Fitting a Helical Minibinder to a Ferritin-like Diiron Protein

A protein surface that mixes hydrocarbon with charge poses a double problem. A binder must cover the nonpolar side chains, yet any charged group it pulls away from water needs a new partner. The target here, a ferritin-like diiron domain-containing protein from the FCB group of bacteria, has such a site: valine and leucine lie among glutamate, lysine and arginine on a helical surface and an adjoining loop. All structures and binding outcomes described here are computed, and none comes from an experiment.

Target sequence: MNTTNLLHDARAAEKEQALFYRALAALAEERGDTALSERLNGLHADEQHHLSRLTARLVELNEPLADLSHVASPAVELGEWESVAQVREADEIARYEMLLAQDIDADTRAMIESFLEAERAHERELGGKWMDA

Starting minibinder, 66 residues: SLEEIERELREVERKYRIALAYAAKHYGARNMRDVLAIAEAKPELGEVFYGYKARIAELRRLARAS

Backbone model:
Amino acid sequence: MNTTNLLHDARAAEKEQALFYRALAALAEERGDTALSERLNGLHADEQHHLSRLTARLVELNEPLADLSHVASPAVELGEWESVAQVREADEIARYEMLLAQDIDADTRAMIESFLEAERAHERELGGKWMDA
Amino acid sequence: SLEEIERELREVERKYRIALAYAAKHYGARNMRDVLAIAEAKPELGEVFYGYKARIAELRRLARAS
């Protein structure tokens, strides 16, 4: 398995995730739910930050960047959005765990470890109740 | 500490130089005007360039405050 391909896959996945939360935030705003919209914008900002860091890391590694401007926004609805989001966060966790299982450089490892911690926090928040007792 | 700030500043400056070289290699940038045009045309790359510049400015400010 090519570790560089996994970084490119992660970058594309973060773009889709950022679009997912942005679409949900827009729906919340349309319905006048300001508290939910602000929460979703926070999640969007976190995913956008991960996308930016992955982009910067690929530049540092002298990797060509795929054009992600055409990635389609996922279709979303507010019904049961937390359950859908939690599944998506679990998918991101699995992706980053697979990356950490690879022989990657120290800078990439440190970055991915911080992302994994953040995605685990997202999943815990979306699940509502913690089982770490 | 001032020493930690200065170490990080040197590392971020190095990464910024790598990003500029990247613009030259992959997009044909020959000067800062070309880099700015690339940043405008490709916002994700712009975010990388401006992110390094902003971090360098902040670290320099912190070093002066120490």
């Amino acid at each position: 398995m090519n570790t560089t391909n996994l970084l490119h896959d992660a970058r594309a996945a973060e773009k889709e995730q950022a679009l997912f939360y942005r679409a949900l935030a827009a729906l919340a705003e349309e319905r006048g739910d300001t508290a939910l919209s602000e929460r979703l914008n926070g999640l969007h900002a976190d995913e956008q930050h991960h996308l930016s860091r992955l982009t910067a890391r690929l530049v540092e590694l002298n990797e060509p960047l795929a054009d992600l401007s055409h990635v389609a926004s996922p279709a979303v609805e507010l019904g049961e959005w937390e359950s859908v989001a939690q599944v998506r966060e679990a998918d991101e966790i699995a992706r980053y765990e697979m990356l950490l299982a690879q022989d990657i450089d120290a800078d990439t490892r440190a970055m991915i470890e911080s992302f994994l911690e953040a995605e685990r926090a997202h999943e815990r928040e979306l699940g509502g109740k913690w089982m770490d007792a | 500490s001032l020493e930690e700030i200065e170490r990080e500043l040197r590392e971020v400056e190095r990464k910024y130089r790598i990003a500029l070289a990247y613009a030259a290699k992959h997009y044909g940038a020959r000067n800062m005007r070309d880099v700015l045009a690339i940043a405008e045309a490709k916002p994700e790359l712009g975010e990388v360039f401006y992110g390094y510049k902003a971090r360098i400015a902040e670290l320099r400010r912190l070093a002066r405050a120490s």

In the starting model, the binder meets the target with its first and third helices. Each variant is made from the running best, initially this design, and is compared with it. Edits always refer to the binder.

The thing to know about Y22F is that it is predicted to weaken the interaction. Tyr22, on the binder's first helix, rests against target Val59, Asn62 and Glu63 and forms a hydrogen bond to the Glu63 backbone. Phenylalanine keeps the ring but lacks the hydroxyl, and the variant has no reliably modelled position on the target. The starting interface may depend on that bond, and tyrosine stays.

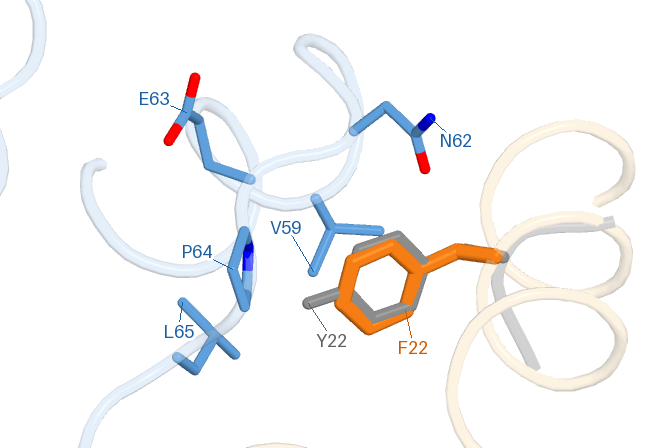
Y22F is shown with the old side chain in gray, the new one in orange, and target Val59, Asn62, Glu63, Pro64 and Leu65 in blue. These views use one predicted model apiece and draw its polar contacts as dashes; the text follows the consensus of the predictions, so the two can differ.

Swapped into the running best, I18N, A19V and Y22V together impair predicted binding. On the first helix, Ile18 lies against target Glu60 and Ala19 just reaches target Val59. Losing the ring of binder Tyr22 is a plausible cost, but the variant's placement is uncertain and the three effects cannot be separated.

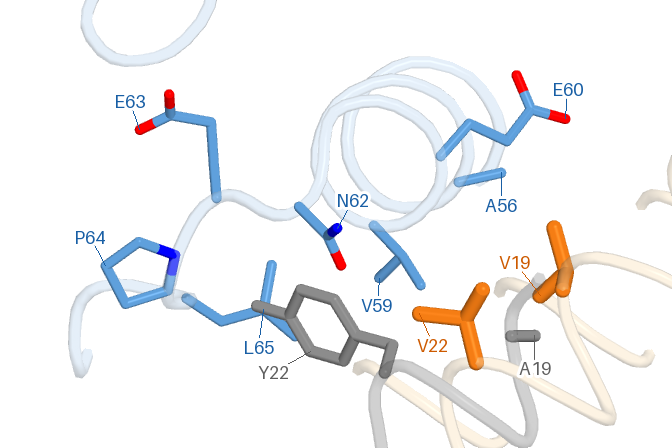
Y22V and A19V are shown near target Ala56, Val59, Glu60 and Asn62 through Leu65.

The next variant carries I18S, Y22R and L45P, and its computed affinity falls far below that of the running best. Besides replacing two first-helix contact residues, it removes Leu45, which touches target Leu65 from the third helix. Less nonpolar surface or a helix disturbed by proline could contribute, though no dependable complex emerges to show which.

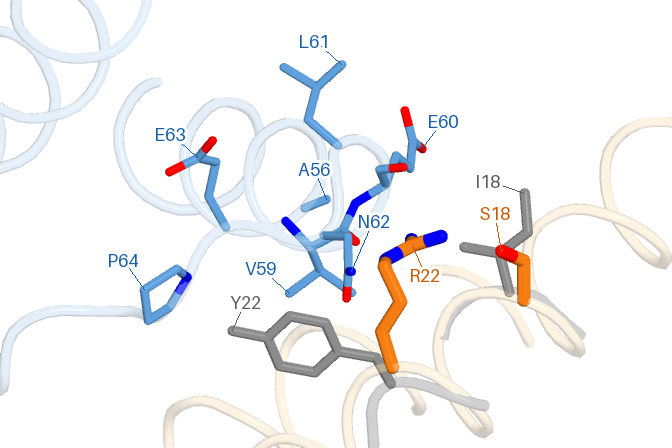
Y22R and I18S are overlaid on the earlier design's pose, beside target Ala56 and Val59 through Pro64.

When K15Q, E44I and L45M are introduced, modelled binding is greatly weakened. Binder Lys15 forms a salt bridge with target Glu60, while binder Glu44 pairs with Arg11 and the target's own Lys15. Neutral replacements cannot make these bridges. That is a reasonable explanation, although the methionine may also matter and the new contacts are uncertain.

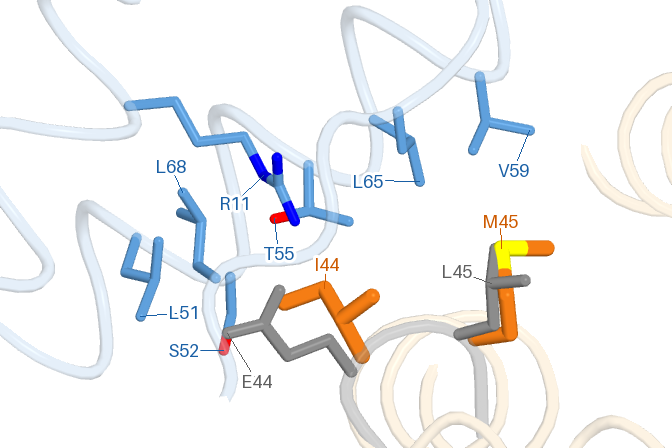
E44I and L45M are overlaid on the earlier design's pose, near target Arg11, Leu51, Thr55 and Leu65.

Versus the running best, V48T is expected to bind worse. Val48, on the third helix, sits against target Thr55 and Ala56. Threonine has nearly the same shape but trades a methyl for a hydroxyl. The variant cannot be placed with confidence, so a penalty for burying that polar group is only an inference.

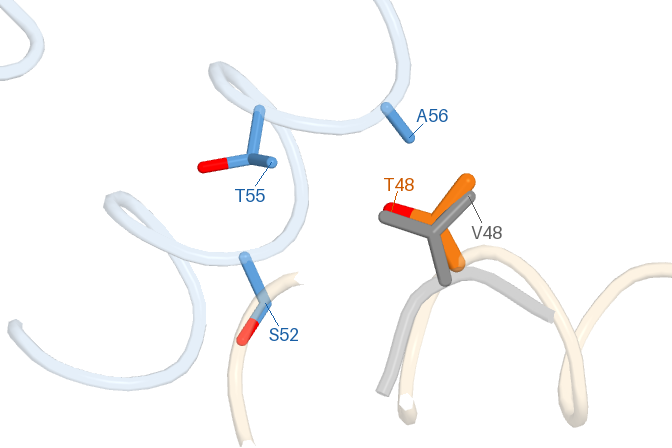
V48T is shown with target Ser52, Thr55 and Ala56.

The main point about E44R is that it sharply weakens the predicted interaction. It puts a positive side chain where glutamate pairs with target Arg11 and Lys15. Attraction probably turns to repulsion, and the model finds no convincing arrangement. The starting design remains the running best.

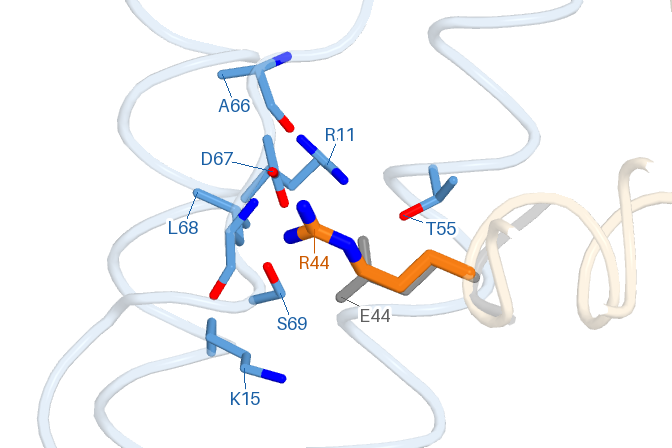
E44R is overlaid on the earlier design's pose, near target Arg11, Lys15, Thr55 and Leu68.

Placed in the running best, A19L gives predicted binding a large boost. Alanine only grazes target Val59, whereas leucine packs against it, apparently filling spare room. Contacts also shift elsewhere: binder Tyr22 reaches target Leu65, binder Glu44 meets target Leu51, and binder Glu47 forms a hydrogen bond to target Gln48. A like-charge approach between binder Glu11 and target Asp107 disappears, as do the contact of binder Ile18 with target Glu60 and the bridge from binder Glu44 to target Arg11. A19L is carried forward.

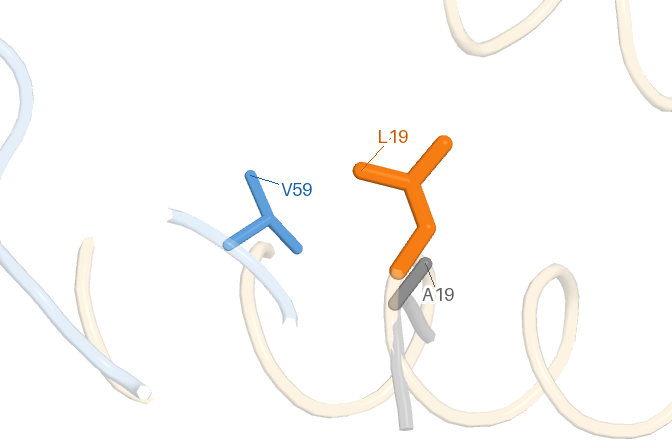
A19L is shown beside target Val59.

With E47A on the binder, computed affinity rises above that of the running best. Glu47, on the third helix, bonds to target Gln48 and lies against both it and Ser52, while alanine scarcely reaches Ser52. A polar contact helps only if it repays the cost of displacing water, and these may not. E47A is kept.

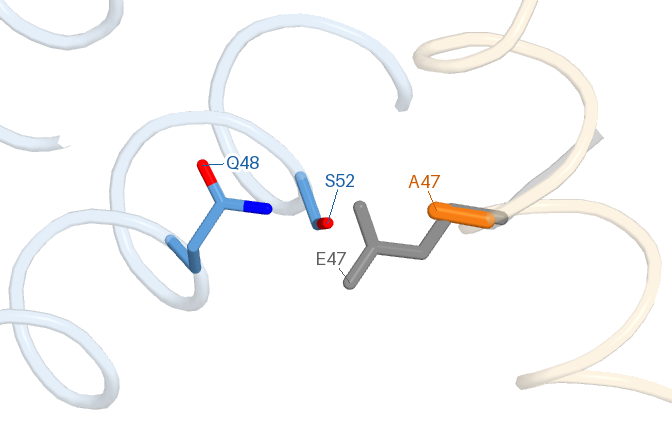
E47A is shown with target Gln48 and Ser52.

When A47S is introduced, predicted binding is weakened. Serine turns alanine's faint contact with target Ser52 into a hydrogen bond. Together with the glutamate result, this suggests that a polar side chain held against Ser52 costs more than it returns. Alanine stays.

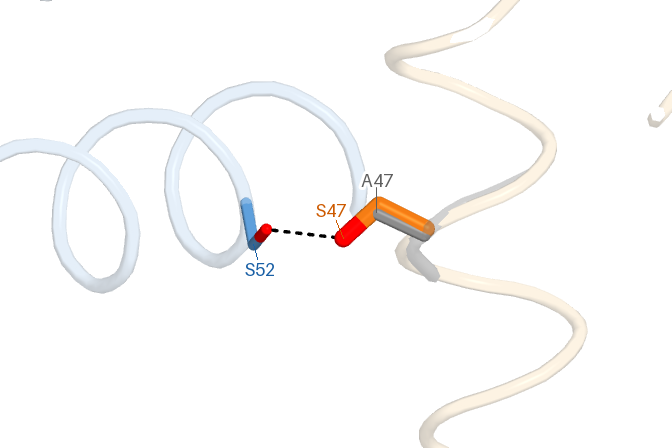
A47S is shown beside target Ser52.

Compared with the running best, K15Y is predicted to bind far worse. The binder's lysine both lies along target Glu60 and balances its charge. Tyrosine cannot supply that charge, which is the likely reason, although the variant yields no trustworthy pose.

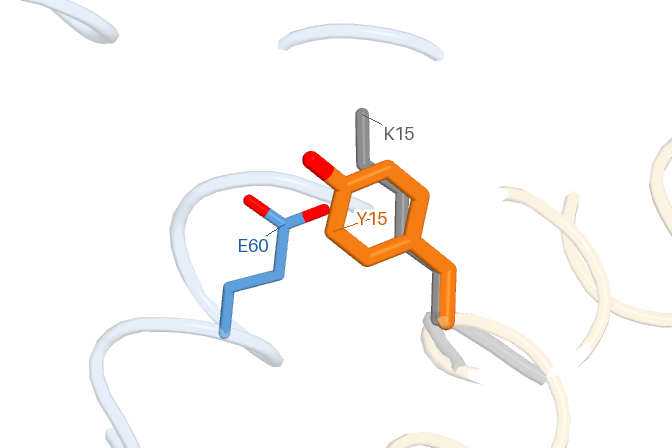
K15Y is overlaid on the earlier design's pose, beside target Glu60.

The thing to know about L19F, A24Y and K25E is that together they greatly weaken the modelled interaction. All lie on the first helix. Phenylalanine contacts target Val59 as leucine does, position 24 has no steady target contact before or after, and Glu25 only brushes target Asn62, against which Lys25 rests. Binder Tyr52 even gains a hydrogen bond to target Glu60. An ill-fitting ring or added negative charge near an acidic patch could be responsible, but the contacts do not settle it.

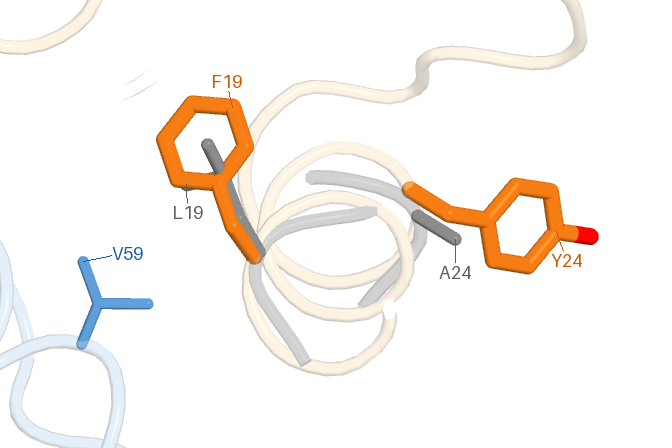
L19F and A24Y are shown with target Val59.

Swapped into the running best, Y27W, V48G and Y52R severely impair predicted binding. Binder Tyr27 only skims target Leu65, and binder Tyr52 does the same at target Ala56 and Glu60. Val48, however, is seated against target Ser52, Thr55 and Ala56. Glycine would remove that packing and could loosen the helix, but the edits are not isolated and the new complex is uncertain.

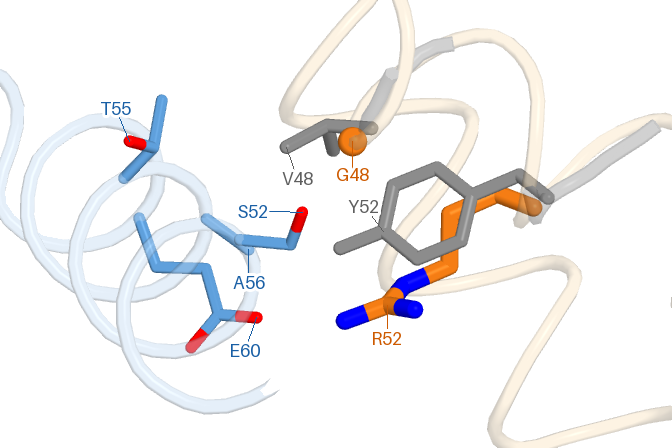
V48G and Y52R are overlaid on the earlier design's pose, with target Ser52, Thr55, Ala56 and Glu60.

The next variant combines A23L, R33K and K42Q, and its computed affinity increases relative to the running best. The positions lie on the first helix, the second helix and a loop, respectively, and none has a steady target contact before or after. Elsewhere, binder Leu45 gains packing with target Leu65, while binder Lys25 eases away from target Asn62. The benefit may be indirect and cannot be assigned to one edit. All three are carried forward.

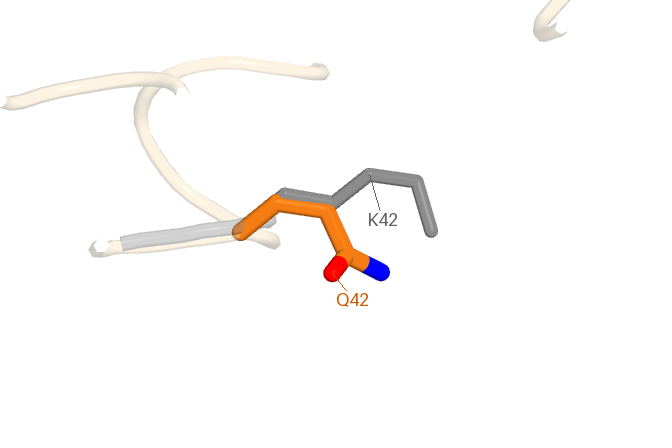
K42Q is shown with no target residue close enough to be drawn.

When L19Q is introduced, modelled binding is weakened. Glutamine still lies against target Val59, but it offers a polar amide where leucine offers hydrocarbon. Reaching the valine seems insufficient without matching its chemistry, and leucine stays.

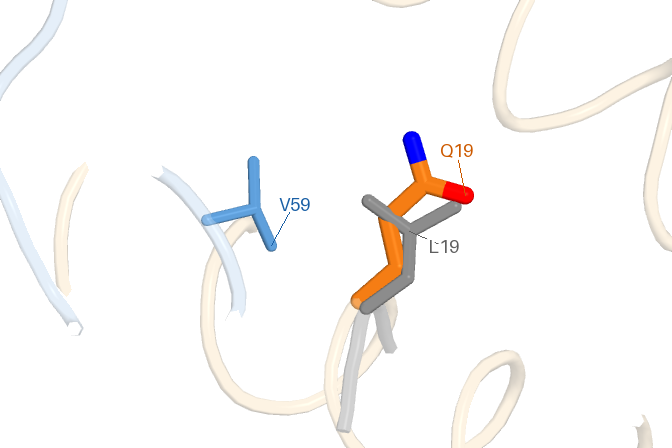
L19Q is shown beside target Val59.

Versus the running best, E44P is expected to bind far worse. Glutamate's salt bridge to target Lys15 and its contact with target Leu51 give way to a proline contact with target Thr55. As with E44R, loss of the negative charge is a likely cause, though proline may also alter the backbone.

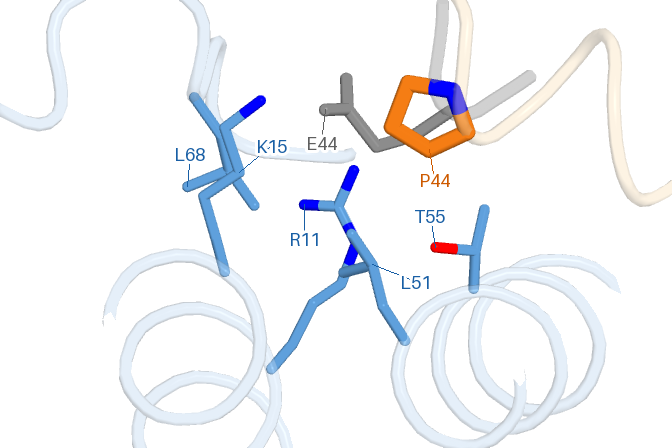
E44P is shown with target Arg11, Lys15, Leu51, Thr55 and Leu68.

The point to note about A47D is that it leaves the predicted interaction about the same. Alanine's slight touch on target Ser52 is replaced by a hydrogen bond from aspartate to target Gln48. This position can therefore tolerate a charge, perhaps because aspartate, unlike glutamate and serine, does not engage Ser52. The running best keeps alanine.

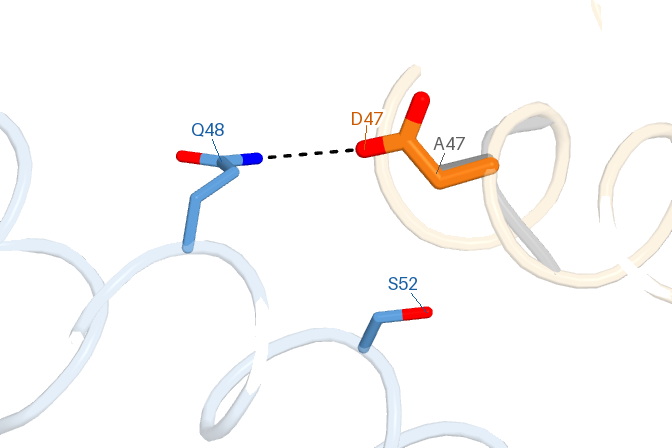
A47D is shown with target Gln48 and Ser52.

Tried again in the current running best, K15Y strongly impairs predicted binding. This time the contacts can be read: tyrosine lies against target Glu60, as lysine does, but the salt bridge is gone. This supports the inference that packing alone cannot replace the charge.

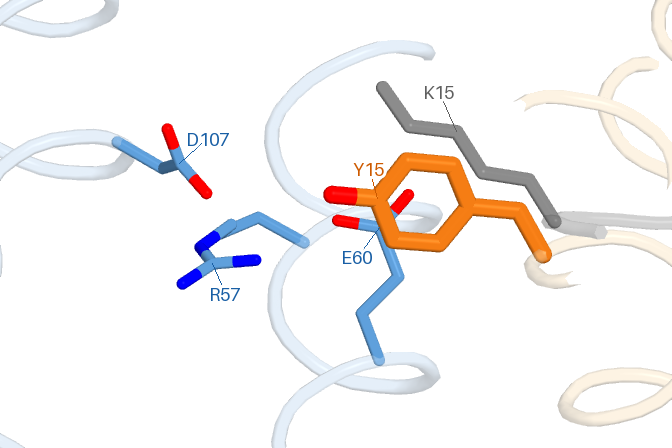
K15Y is shown with target Arg57, Glu60 and Asp107.

With Y22F on the present binder, computed affinity roughly matches that of the running best. The ring keeps its contacts with target Val59, Asn62, Glu63 and Leu65, while the hydrogen bonds to the Glu63 and Leu65 backbone vanish. The same edit is harmful in the starting design, so improved packing nearby may have made the hydroxyl dispensable. With no gain from the swap, tyrosine is retained.

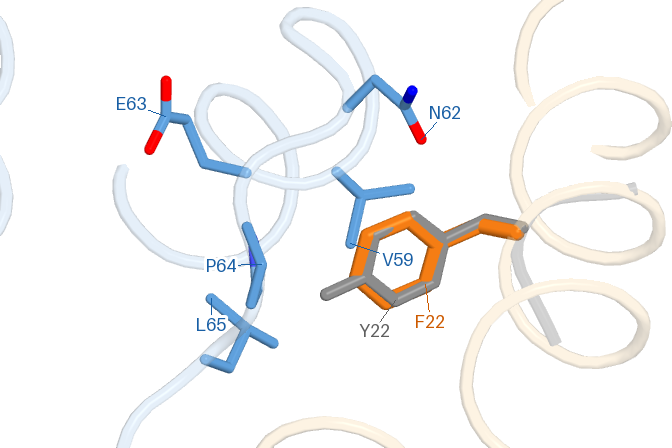
Y22F is shown with target Val59 and Asn62 through Leu65.

When K25H, E44R and L45M are introduced together, predicted binding is greatly weakened. They replace a lysine that hardly reaches target Asn62, the glutamate paired with target Lys15, and the leucine against target Leu65. No reliable pose results. The charge reversal is the leading suspect because E44R alone is so damaging in the starting design, though the other edits may contribute.

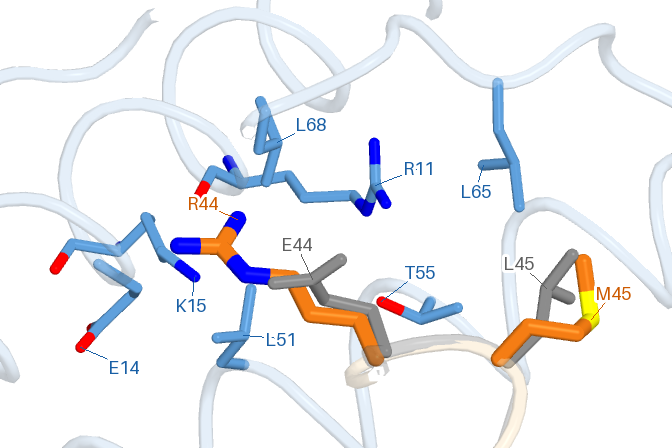
E44R and L45M are overlaid on the earlier design's pose, near target Arg11, Lys15, Leu51 and Leu65.

The best design overall carries A19L, A23L, R33K, K42Q and E47A. It is predicted to bind far better than the starting design, and its interface is modelled with confidence.

Final sequence: SLEEIERELREVERKYRILLAYLAKHYGARNMKDVLAIAEAQPELGAVFYGYKARIAELRRLARAS

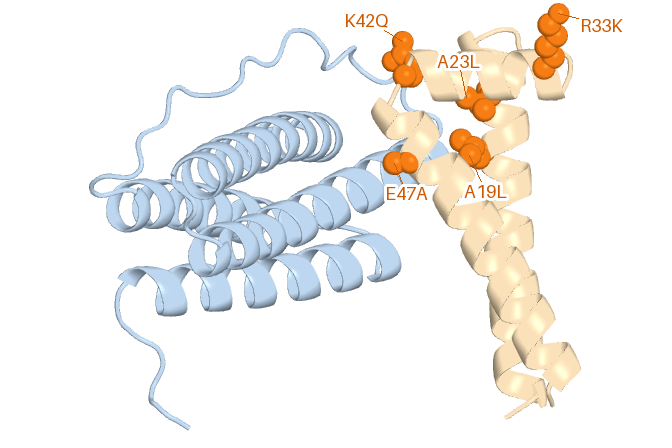
The whole final complex is shown with the target in pale blue, the binder in pale orange, and side chains that differ from the start as orange spheres.

For this target, the predictions favor nonpolar packing flanked by complementary charges. On the binder's first helix, that means leucine at position 19 against target Val59 and an aromatic ring at 22 along the target loop from Asn62 to Leu65, with the tyrosine hydroxyl mattering in some settings only. On the third helix, it means valine at 48 against target Ser52, Thr55 and Ala56. The favored charges are lysine at binder position 15, facing target Glu60, and glutamate at 44, facing target Lys15. Binder Leu45 also covers target Leu65 and binder His26 forms a hydrogen bond to target Asn62, although neither is tested alone.

The predictions argue against removing either salt bridge, putting polar groups at binder position 19 or 48, or pressing a polar side chain against target Ser52 from position 47, where alanine suffices and aspartate is tolerated.